# Shaping a minibinder for the antitoxin YwqK

This site poses a mixed chemical problem. Its strands and loops present aromatic rings and methionines among lysines, arginines and a glutamate, so a binder must cover greasy surface without leaving nearby charges short of water or a partner. The target is the antitoxin YwqK from Wohlfahrtiimonas, possibly a single domain of it, and the binder is a 63-residue helical miniprotein.

Target sequence: MTIHKIALCAVLCSPLFSPLLADEVQTNHYPNGQIKNEAHFVDGISHGMTKHWYKNGQTSMEVMYDHGQVVSTVSYYPEGQMRMRETLDDVTGILTTEAWYTTGEVSHRFQAKKGRKEGTLVKYAPTGLKVAEVSYRDGVNDGWCRIWGERDVLETELYYEKGRLDRQRSTKGDVCRVDIWRFGFR

Starting binder: MKSIVEDPEFQRDASKFILRLIREEGNTDVDDLAPNAFFEFMLTAYEAEALKPLVRKVLRAAQ

Predicted structure:
């Protein structure tokens, strides 16, 4: 055997080391000894699954790495329901994020490319009513920003061109603020 | 360099939200606080990771 495929978990101290095949696992624990997170590395770079847990032992997040690049992320509520999923389309480079309320209704959806928002972000209330539509290009507002308040009242309608507010085309509001519902929709 | 997490208005809103979680829900864990901001402000994973320094700063200020 000319190749030695080893790197057991961090508990194992082994004199048999191959720098070309080093596989490393790092773990952290809560004060009570329960596992909090576990990360995998190859040659010092994140690779494979990184997993996080709540104190109650339920999975809180799973991140898949490919040589340092996040390929997918799934997070969960403490009660076990899926909270958020982010997936990379490796052909287009588009990362799609979908998120849900604890009750299973869609909370929001958006896309990003190279870590910057791209296309239209949509946010919903738990009732299913749309509360935001925001268009992005290369991480900045580009196109319409529409935000609805309570009782489906349009409160923001602003047009942006490459990050710059066009007051001539804009009809309502001062700045595109999609964070107006900080705790209202839990 | 155009990350939303470096925008002063965003930082102000995110800090208020994080402080609220700390004070009203008793949450002092960076690894719980940052994902909540991730969801609340509809961040990308890259933006959420970049927010952790702000989360730590708010935690220190809250003590």
């Amino acid at each position: 055997m000319t190749i030695h495929k080893i790197a057991l978990c961090a508990v194992l101290c082994s004199p048999l080391f191959s720098p070309l095949l080093a596989d490393e696992v790092q773990t952290n624990h809560y004060p009570n000894g329960q596992i909090k997170n576990e990360a995998h590395f190859v040659d010092g770079i994140s690779h494979g699954m990184t997993k996080h847990w709540y104190k109650n032992g339920q999975t809180s997040m799973e991140v898949m790495y490919d040589h340092g690049q996040v390929v997918s992320t799934v997070s969960y509520y403490p009660e076990g329901q899926m909270r958020m999923r982010e997936t990379l389309d490796d052909v287009t480079g588009i990362l799609t994020t979908e998120a849900w309320y604890t009750t299973g209704e869609v909370s929001h959806r958006f896309q990003a490319k190279k870590g910057r928002k791209e296309g239209t972000l949509v946010k919903y209330a738990p009732t299913g009513l749309k509360v935001a539509e925001v268009s992005y290009r290369d991480g900045v507002n580009d196109g319409w920003c529409r935000i609805w308040g309570e009782r489906d009242v349009l409160e923001t309608e602003l047009y942006y061109e490459k990050g710059r507010l066009d007051r001539q085309r804009s009809t309502k509001g001062d700045v595109c603020r999609v964070d107006i519902w900080r705790f209202g929709f839990r | 360099m155009k990350s939303i997490v470096e925008d002063p208005e965003f930082q102000r809103d995110a800090s208020k939200f994080i402080l609220r979680l700390i004070r009203e829900e008793g949450n002092t864990d960076v690894d719980d606080l940052a994902p909540n901001a991730f969801f609340e402000f509809m961040l990308t994973a890259y933006e959420a990771e970049a927010l952790k320094p702000l989360v730590r700063k708010v935690l220190r200020a809250a003590q």

None of these binders has been made or assayed; all structures and binding effects are computed. Each variant is built on, and compared with, the best design so far, called the incumbent. All changes are in the binder.

## D29F and E47R

With D29F and E47R, predicted affinity falls steeply. Binder loop residue Asp29 forms a salt bridge with target Lys36, and Glu47 in helix 3 forms one with target Lys117. Phenylalanine cannot pair with lysine, and arginine would repel it. The variant has no reliable pose, so these are only possible causes, and the incumbent stays.

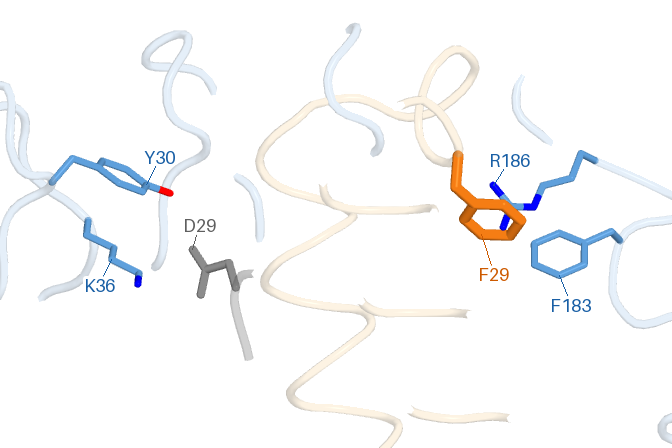
D29F laid onto the earlier pose near target Tyr30, Lys36, Phe183 and Arg186, with the old side chain gray, the new one orange and target residues blue. The close-ups each come from a single predicted structure, whose polar contacts are dashed; the text follows the consensus of the predictions, so the two can differ.

## D32E and F41L

D32E and F41L, both in helix 2, leave predicted affinity about level. Binder Asp32 only grazes target Tyr54, whereas the longer Glu32 rests against His52. Binder Phe41 has no consistent partner, while Leu41 meets target Ile180. The pose shifts, adding contacts but separating binder Phe38 from target Met84. Gains and losses may cancel, and neither change is kept.

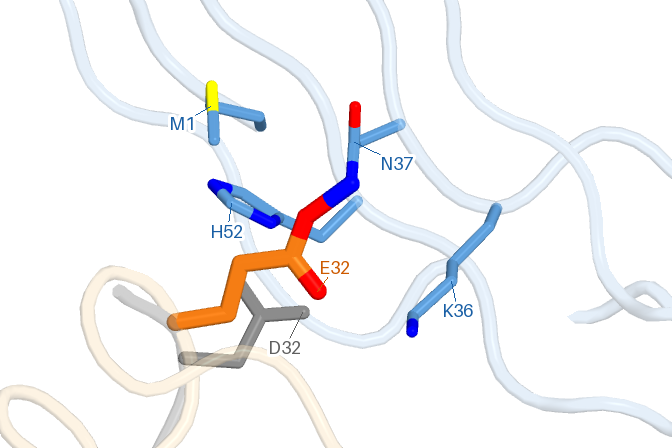
D32E, with the old binder laid onto the new pose, near target Lys36, Asn37 and His52.

## F39Y and E47Y

The modelled interface deteriorates badly with F39Y and E47Y. Binder Phe39, in helix 2, nestles among target Arg83, Met84, Ala99, Trp100, Ser107 and His108, where an added hydroxyl might lack room or a partner. Tyr47 also cannot form the salt bridge to target Lys117. No dependable pose shows which matters more, and the pair is dropped.

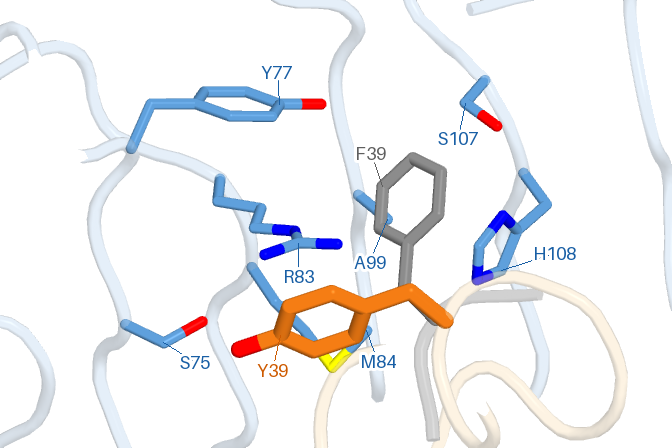
F39Y laid onto the earlier pose among target Arg83, Met84, Ala99, Ser107 and His108.

## M42G and A45P

Combining M42G with A45P is predicted to diminish binding greatly. Binder Met42 extends from a loop against target His108, Leu121 and Lys123, and its backbone hydrogen-bonds to Lys117. In helix 3, the backbone of Ala45 bonds to target Glu86. Glycine removes a side chain and proline a backbone NH, so either could explain the uncertain placement. Both are discarded.

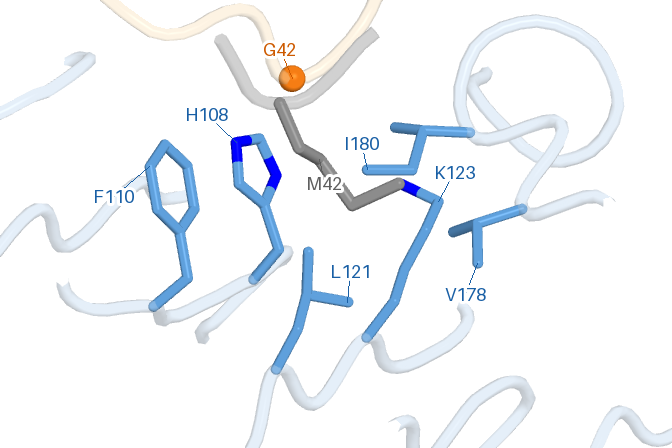
M42G beside target His108, Phe110, Leu121 and Lys123.

## N36T and M42N

The variant with N36T and M42N is expected to be a far weaker binder. Asn36, in binder helix 2, hydrogen-bonds to target Arg83, which threonine may not reach. Asn42 is shorter and more polar than the methionine lying against target Leu121. Again no trustworthy pose emerges and the incumbent stands. Both replacements of Met42 hint that its nonpolar bulk matters, though neither is made alone.

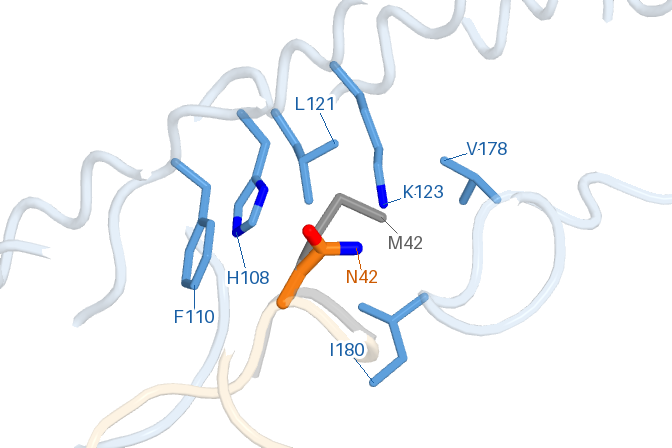
M42N next to target His108, Phe110, Leu121 and Lys123.

## R20K and Y46N

R20K with Y46N makes little difference to the modelled interface. In binder helix 1, Arg20 leans on target Phe183, while Lys20 just brushes Phe185. In helix 3, Asn46 touches target Gly115 as Tyr46 does, suggesting that this contact needs no ring. The pair is not adopted.

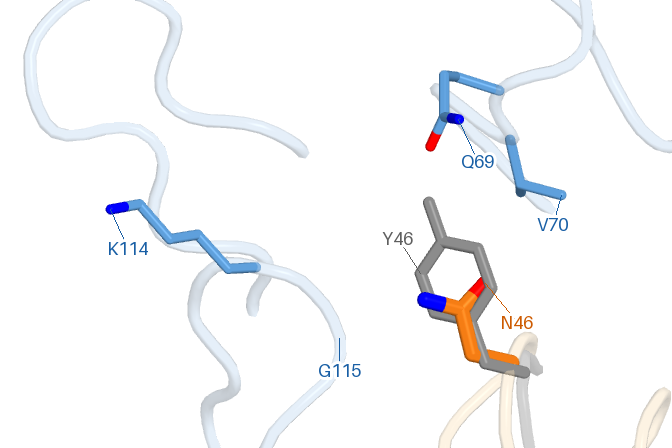
Y46N near target Gln69, Val70, Lys114 and Gly115.

## P35T and Y46A

P35T and Y46A together are predicted to boost binding. Binder Pro35, in helix 2, skims target Arg83, and Thr35 has no regular partner here. Ala46 keeps only a trace of tyrosine's contact with target Gly115. Binder Asn36 also loses its hydrogen bond to Arg83, and Phe39 pulls away from target Ala99 and His108. The contacts do not explain the gain, but this becomes the incumbent.

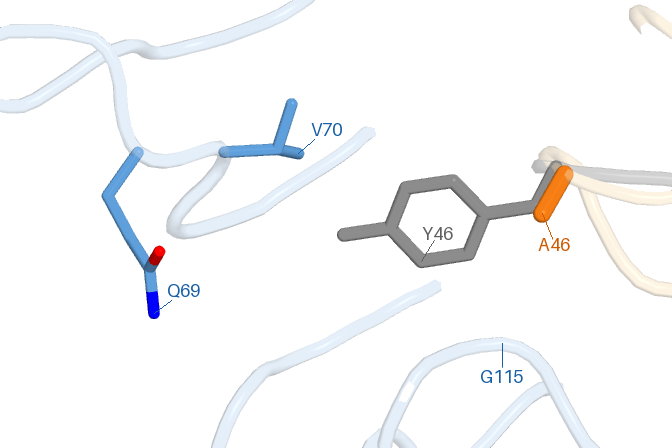
Y46A beside target Gln69, Val70 and Gly115.

## F38Q

Predicted affinity rises with F38Q alone. Binder Phe38, in helix 2, lies against target Met84. Glutamine preserves that contact and adds a hydrogen bond to target Glu86, while neighbouring binder Phe39 settles against Ala99, Trp100 and Ser107. An amide probably suits this boundary between nonpolar and charged surface better than a ring does. Gln38 is carried forward.

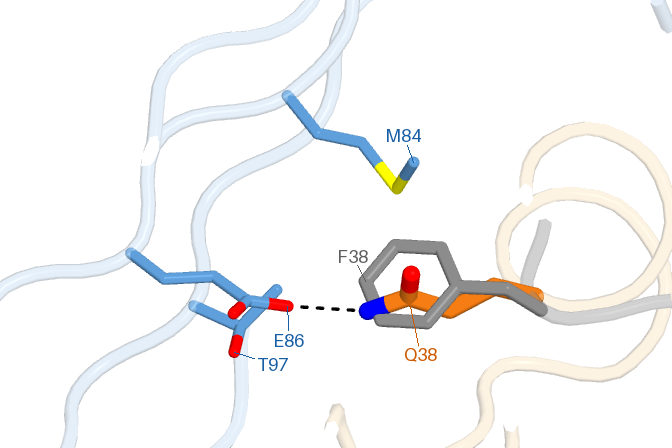
F38Q with target Met84, Glu86 and Thr97.

## N36P and F41I

After N36P and F41I, predicted affinity falls sharply. In the incumbent, binder Asn36 is only marginally in touch with target Arg83, and Phe41 now sits against target Trp181. Proline could distort helix 2, and isoleucine gives up an aromatic contact, although leucine was tolerated there in an earlier pair. The variant cannot be placed with confidence and is set aside.

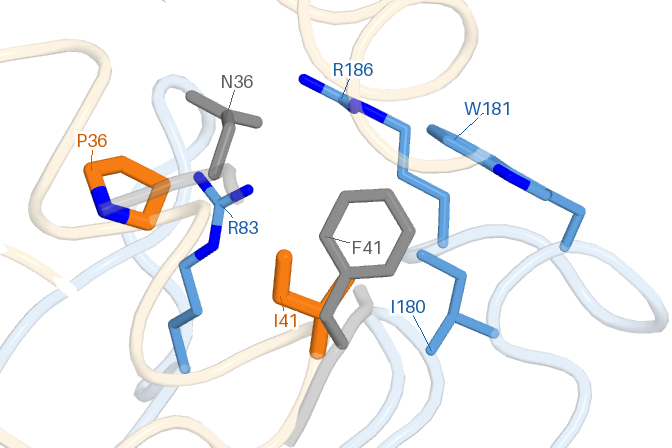
F41I and N36P near target Arg83, Ile180, Trp181 and Arg186.

## D31K

D31K is expected to give a weaker binder. Asp31, in binder helix 2, lightly touches target His52, whereas Lys31 grazes Tyr65 in a shifted pose. Binder Glu25 gains a salt bridge to target Arg83, but the Asp29 bridge to Lys36 breaks, Gln38 leaves Met84 and Phe39 leaves Arg83. A positive charge plausibly fits poorly near target Lys36, and Asp31 stays.

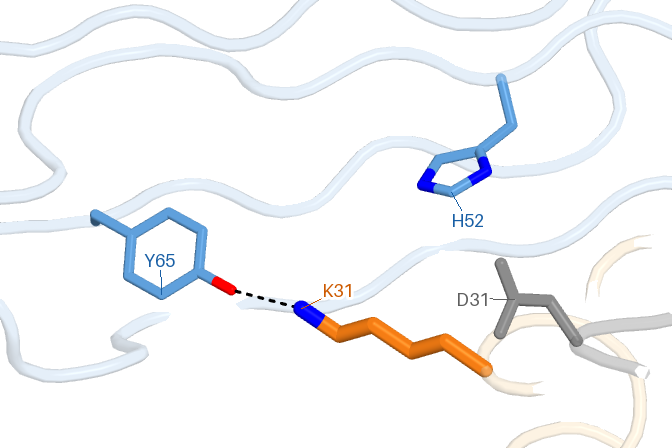
D31K with target His52 and Tyr65.

## T35S

Predicted affinity hardly moves with T35S. Binder Thr35 now sits loosely by target Met61, Ser75, Arg83 and Met84, while Ser35 hydrogen-bonds to Arg83. Binder Asp29 trades its Lys36 salt bridge for other contacts, and Phe39 loses target Met84. These losses may offset the new bond, and threonine is retained.

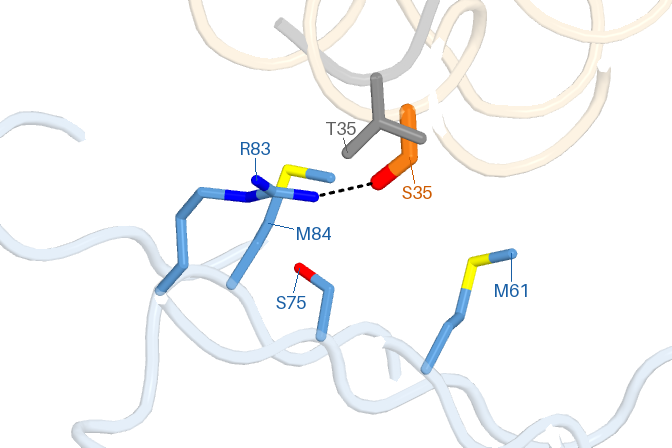
T35S among target Met61, Ser75, Arg83 and Met84.

## D13V and Q38I

D13V plus Q38I is predicted to diminish binding severely. In binder helix 1, Asp13 pairs with target Arg182, whereas Val13 contacts Trp181. Ile38 still meets target Met84 but cannot hydrogen-bond to Glu86. The pose moves, and binder Phe39 loses Met84. The result fits a preference for an amide at 38, though valine may contribute. Neither change is kept.

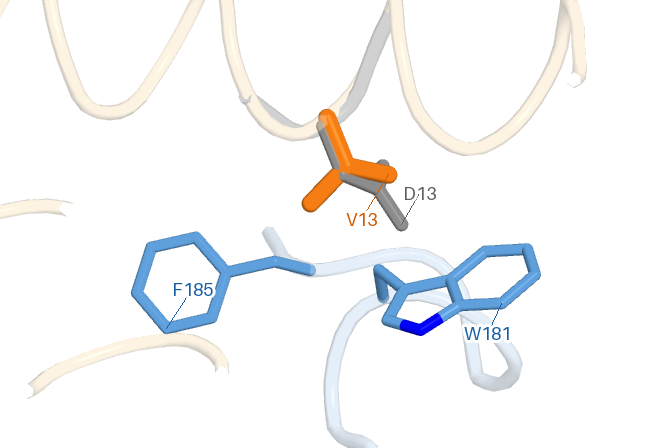
D13V, with the old binder laid onto the new pose, beside target Trp181 and Phe185.

## T35Q and A46K

The modelled interface is about as good with T35Q and A46K as without. Binder Gln35 reaches further than threonine, to target Tyr54, Ser60 and Tyr76, but its contacts remain faint. Ala46 here rests on target Gly115, while Lys46 finds no lasting partner. Both positions appear permissive, and the incumbent is unchanged.

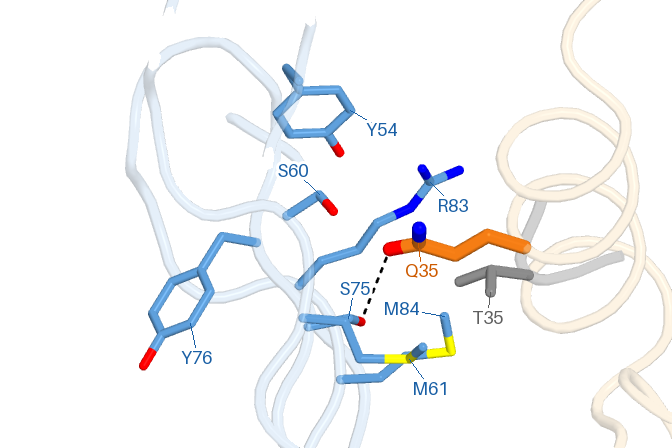
T35Q near target Tyr54, Ser60, Ser75, Tyr76, Arg83 and Met84.

## E47P

E47P leaves predicted affinity essentially unchanged. Binder Glu47 gives up its salt bridge to target Lys117, proline makes no stable contact, and the pose shifts so that binder Asp29 hydrogen-bonds to target Tyr30. The bridge looks dispensable here, so its loss alone may not explain the earlier pairs containing E47R or E47Y. Glu47 remains.

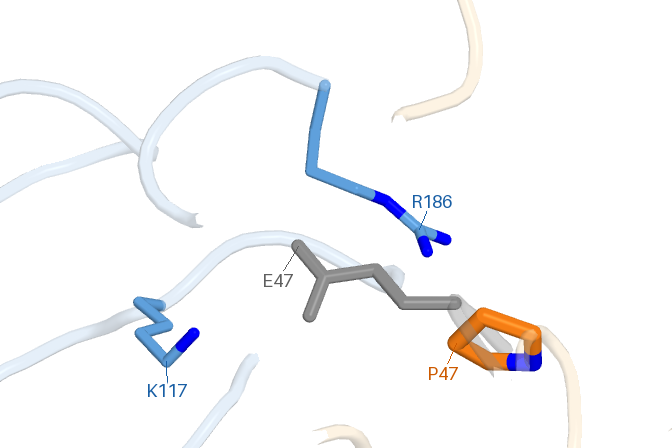
E47P near target Lys117 and Arg186.

## E9A and D13Y

The modelled interface improves with E9A and D13Y, both in helix 1. Binder Glu9 has no steady partner, but Ala9 fits against target Trp181. Tyr13 replaces the salt bridge to target Arg182 with contacts to Trp181, Gly184 and Phe185. Covering this aromatic patch probably outweighs the lost charge pair, although the two changes cannot be credited separately. Both are kept.

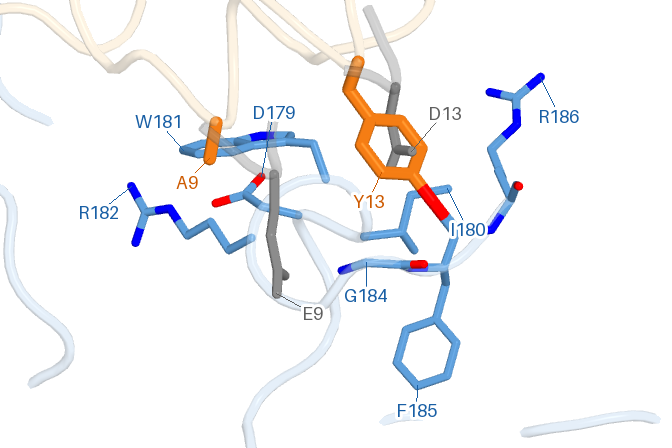
D13Y and E9A with target Trp181, Arg182, Gly184 and Phe185.

## The resulting design

The best design carries E9A, D13Y, P35T, F38Q and Y46A. It has a confidently modelled interface and is expected to be a much stronger binder than the starting design.

Final binder: MKSIVEDPAFQRYASKFILRLIREEGNTDVDDLATNAQFEFMLTAAEAEALKPLVRKVLRAAQ

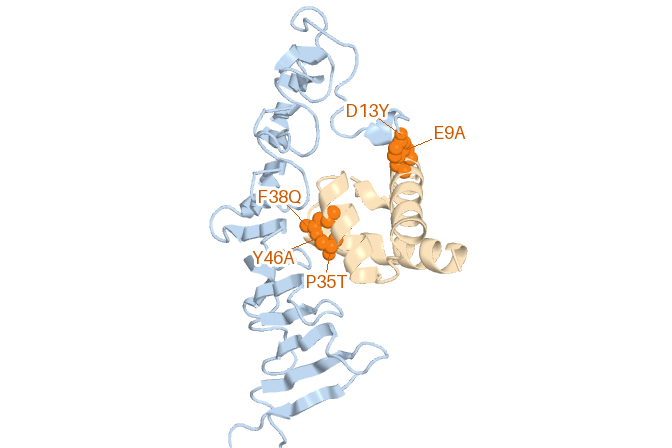
The final complex, with the target pale blue, the binder pale orange and side chains that differ from the start as orange spheres.

## What this target wants from a binder

The predictions favor a nonpolar centre, with binder Phe39 in the pocket around target Met84, Ala99 and Trp100, and Met42 against His108, Leu121 and Lys123. Target Trp181 anchors a second patch, covered by binder Ile4, Ala9, Phe10, Tyr13 and Phe41.

Around these patches, they favor matched polar groups: acidic binder residues at 29 and 31 for target Lys36, Asn36 for Arg83, and the Ala45 backbone for Glu86. Glutamine is preferred at binder position 38, although its hydrogen bond to Glu86 is not evident in the final model. Positions 35, 46 and 47 allow some variety.

The clearest thing to avoid is lysine at binder position 31. On the weaker evidence of paired changes, the predictions also disfavor tyrosine at 39, isoleucine at 38, small or polar residues at 42, and proline at 36 or 45.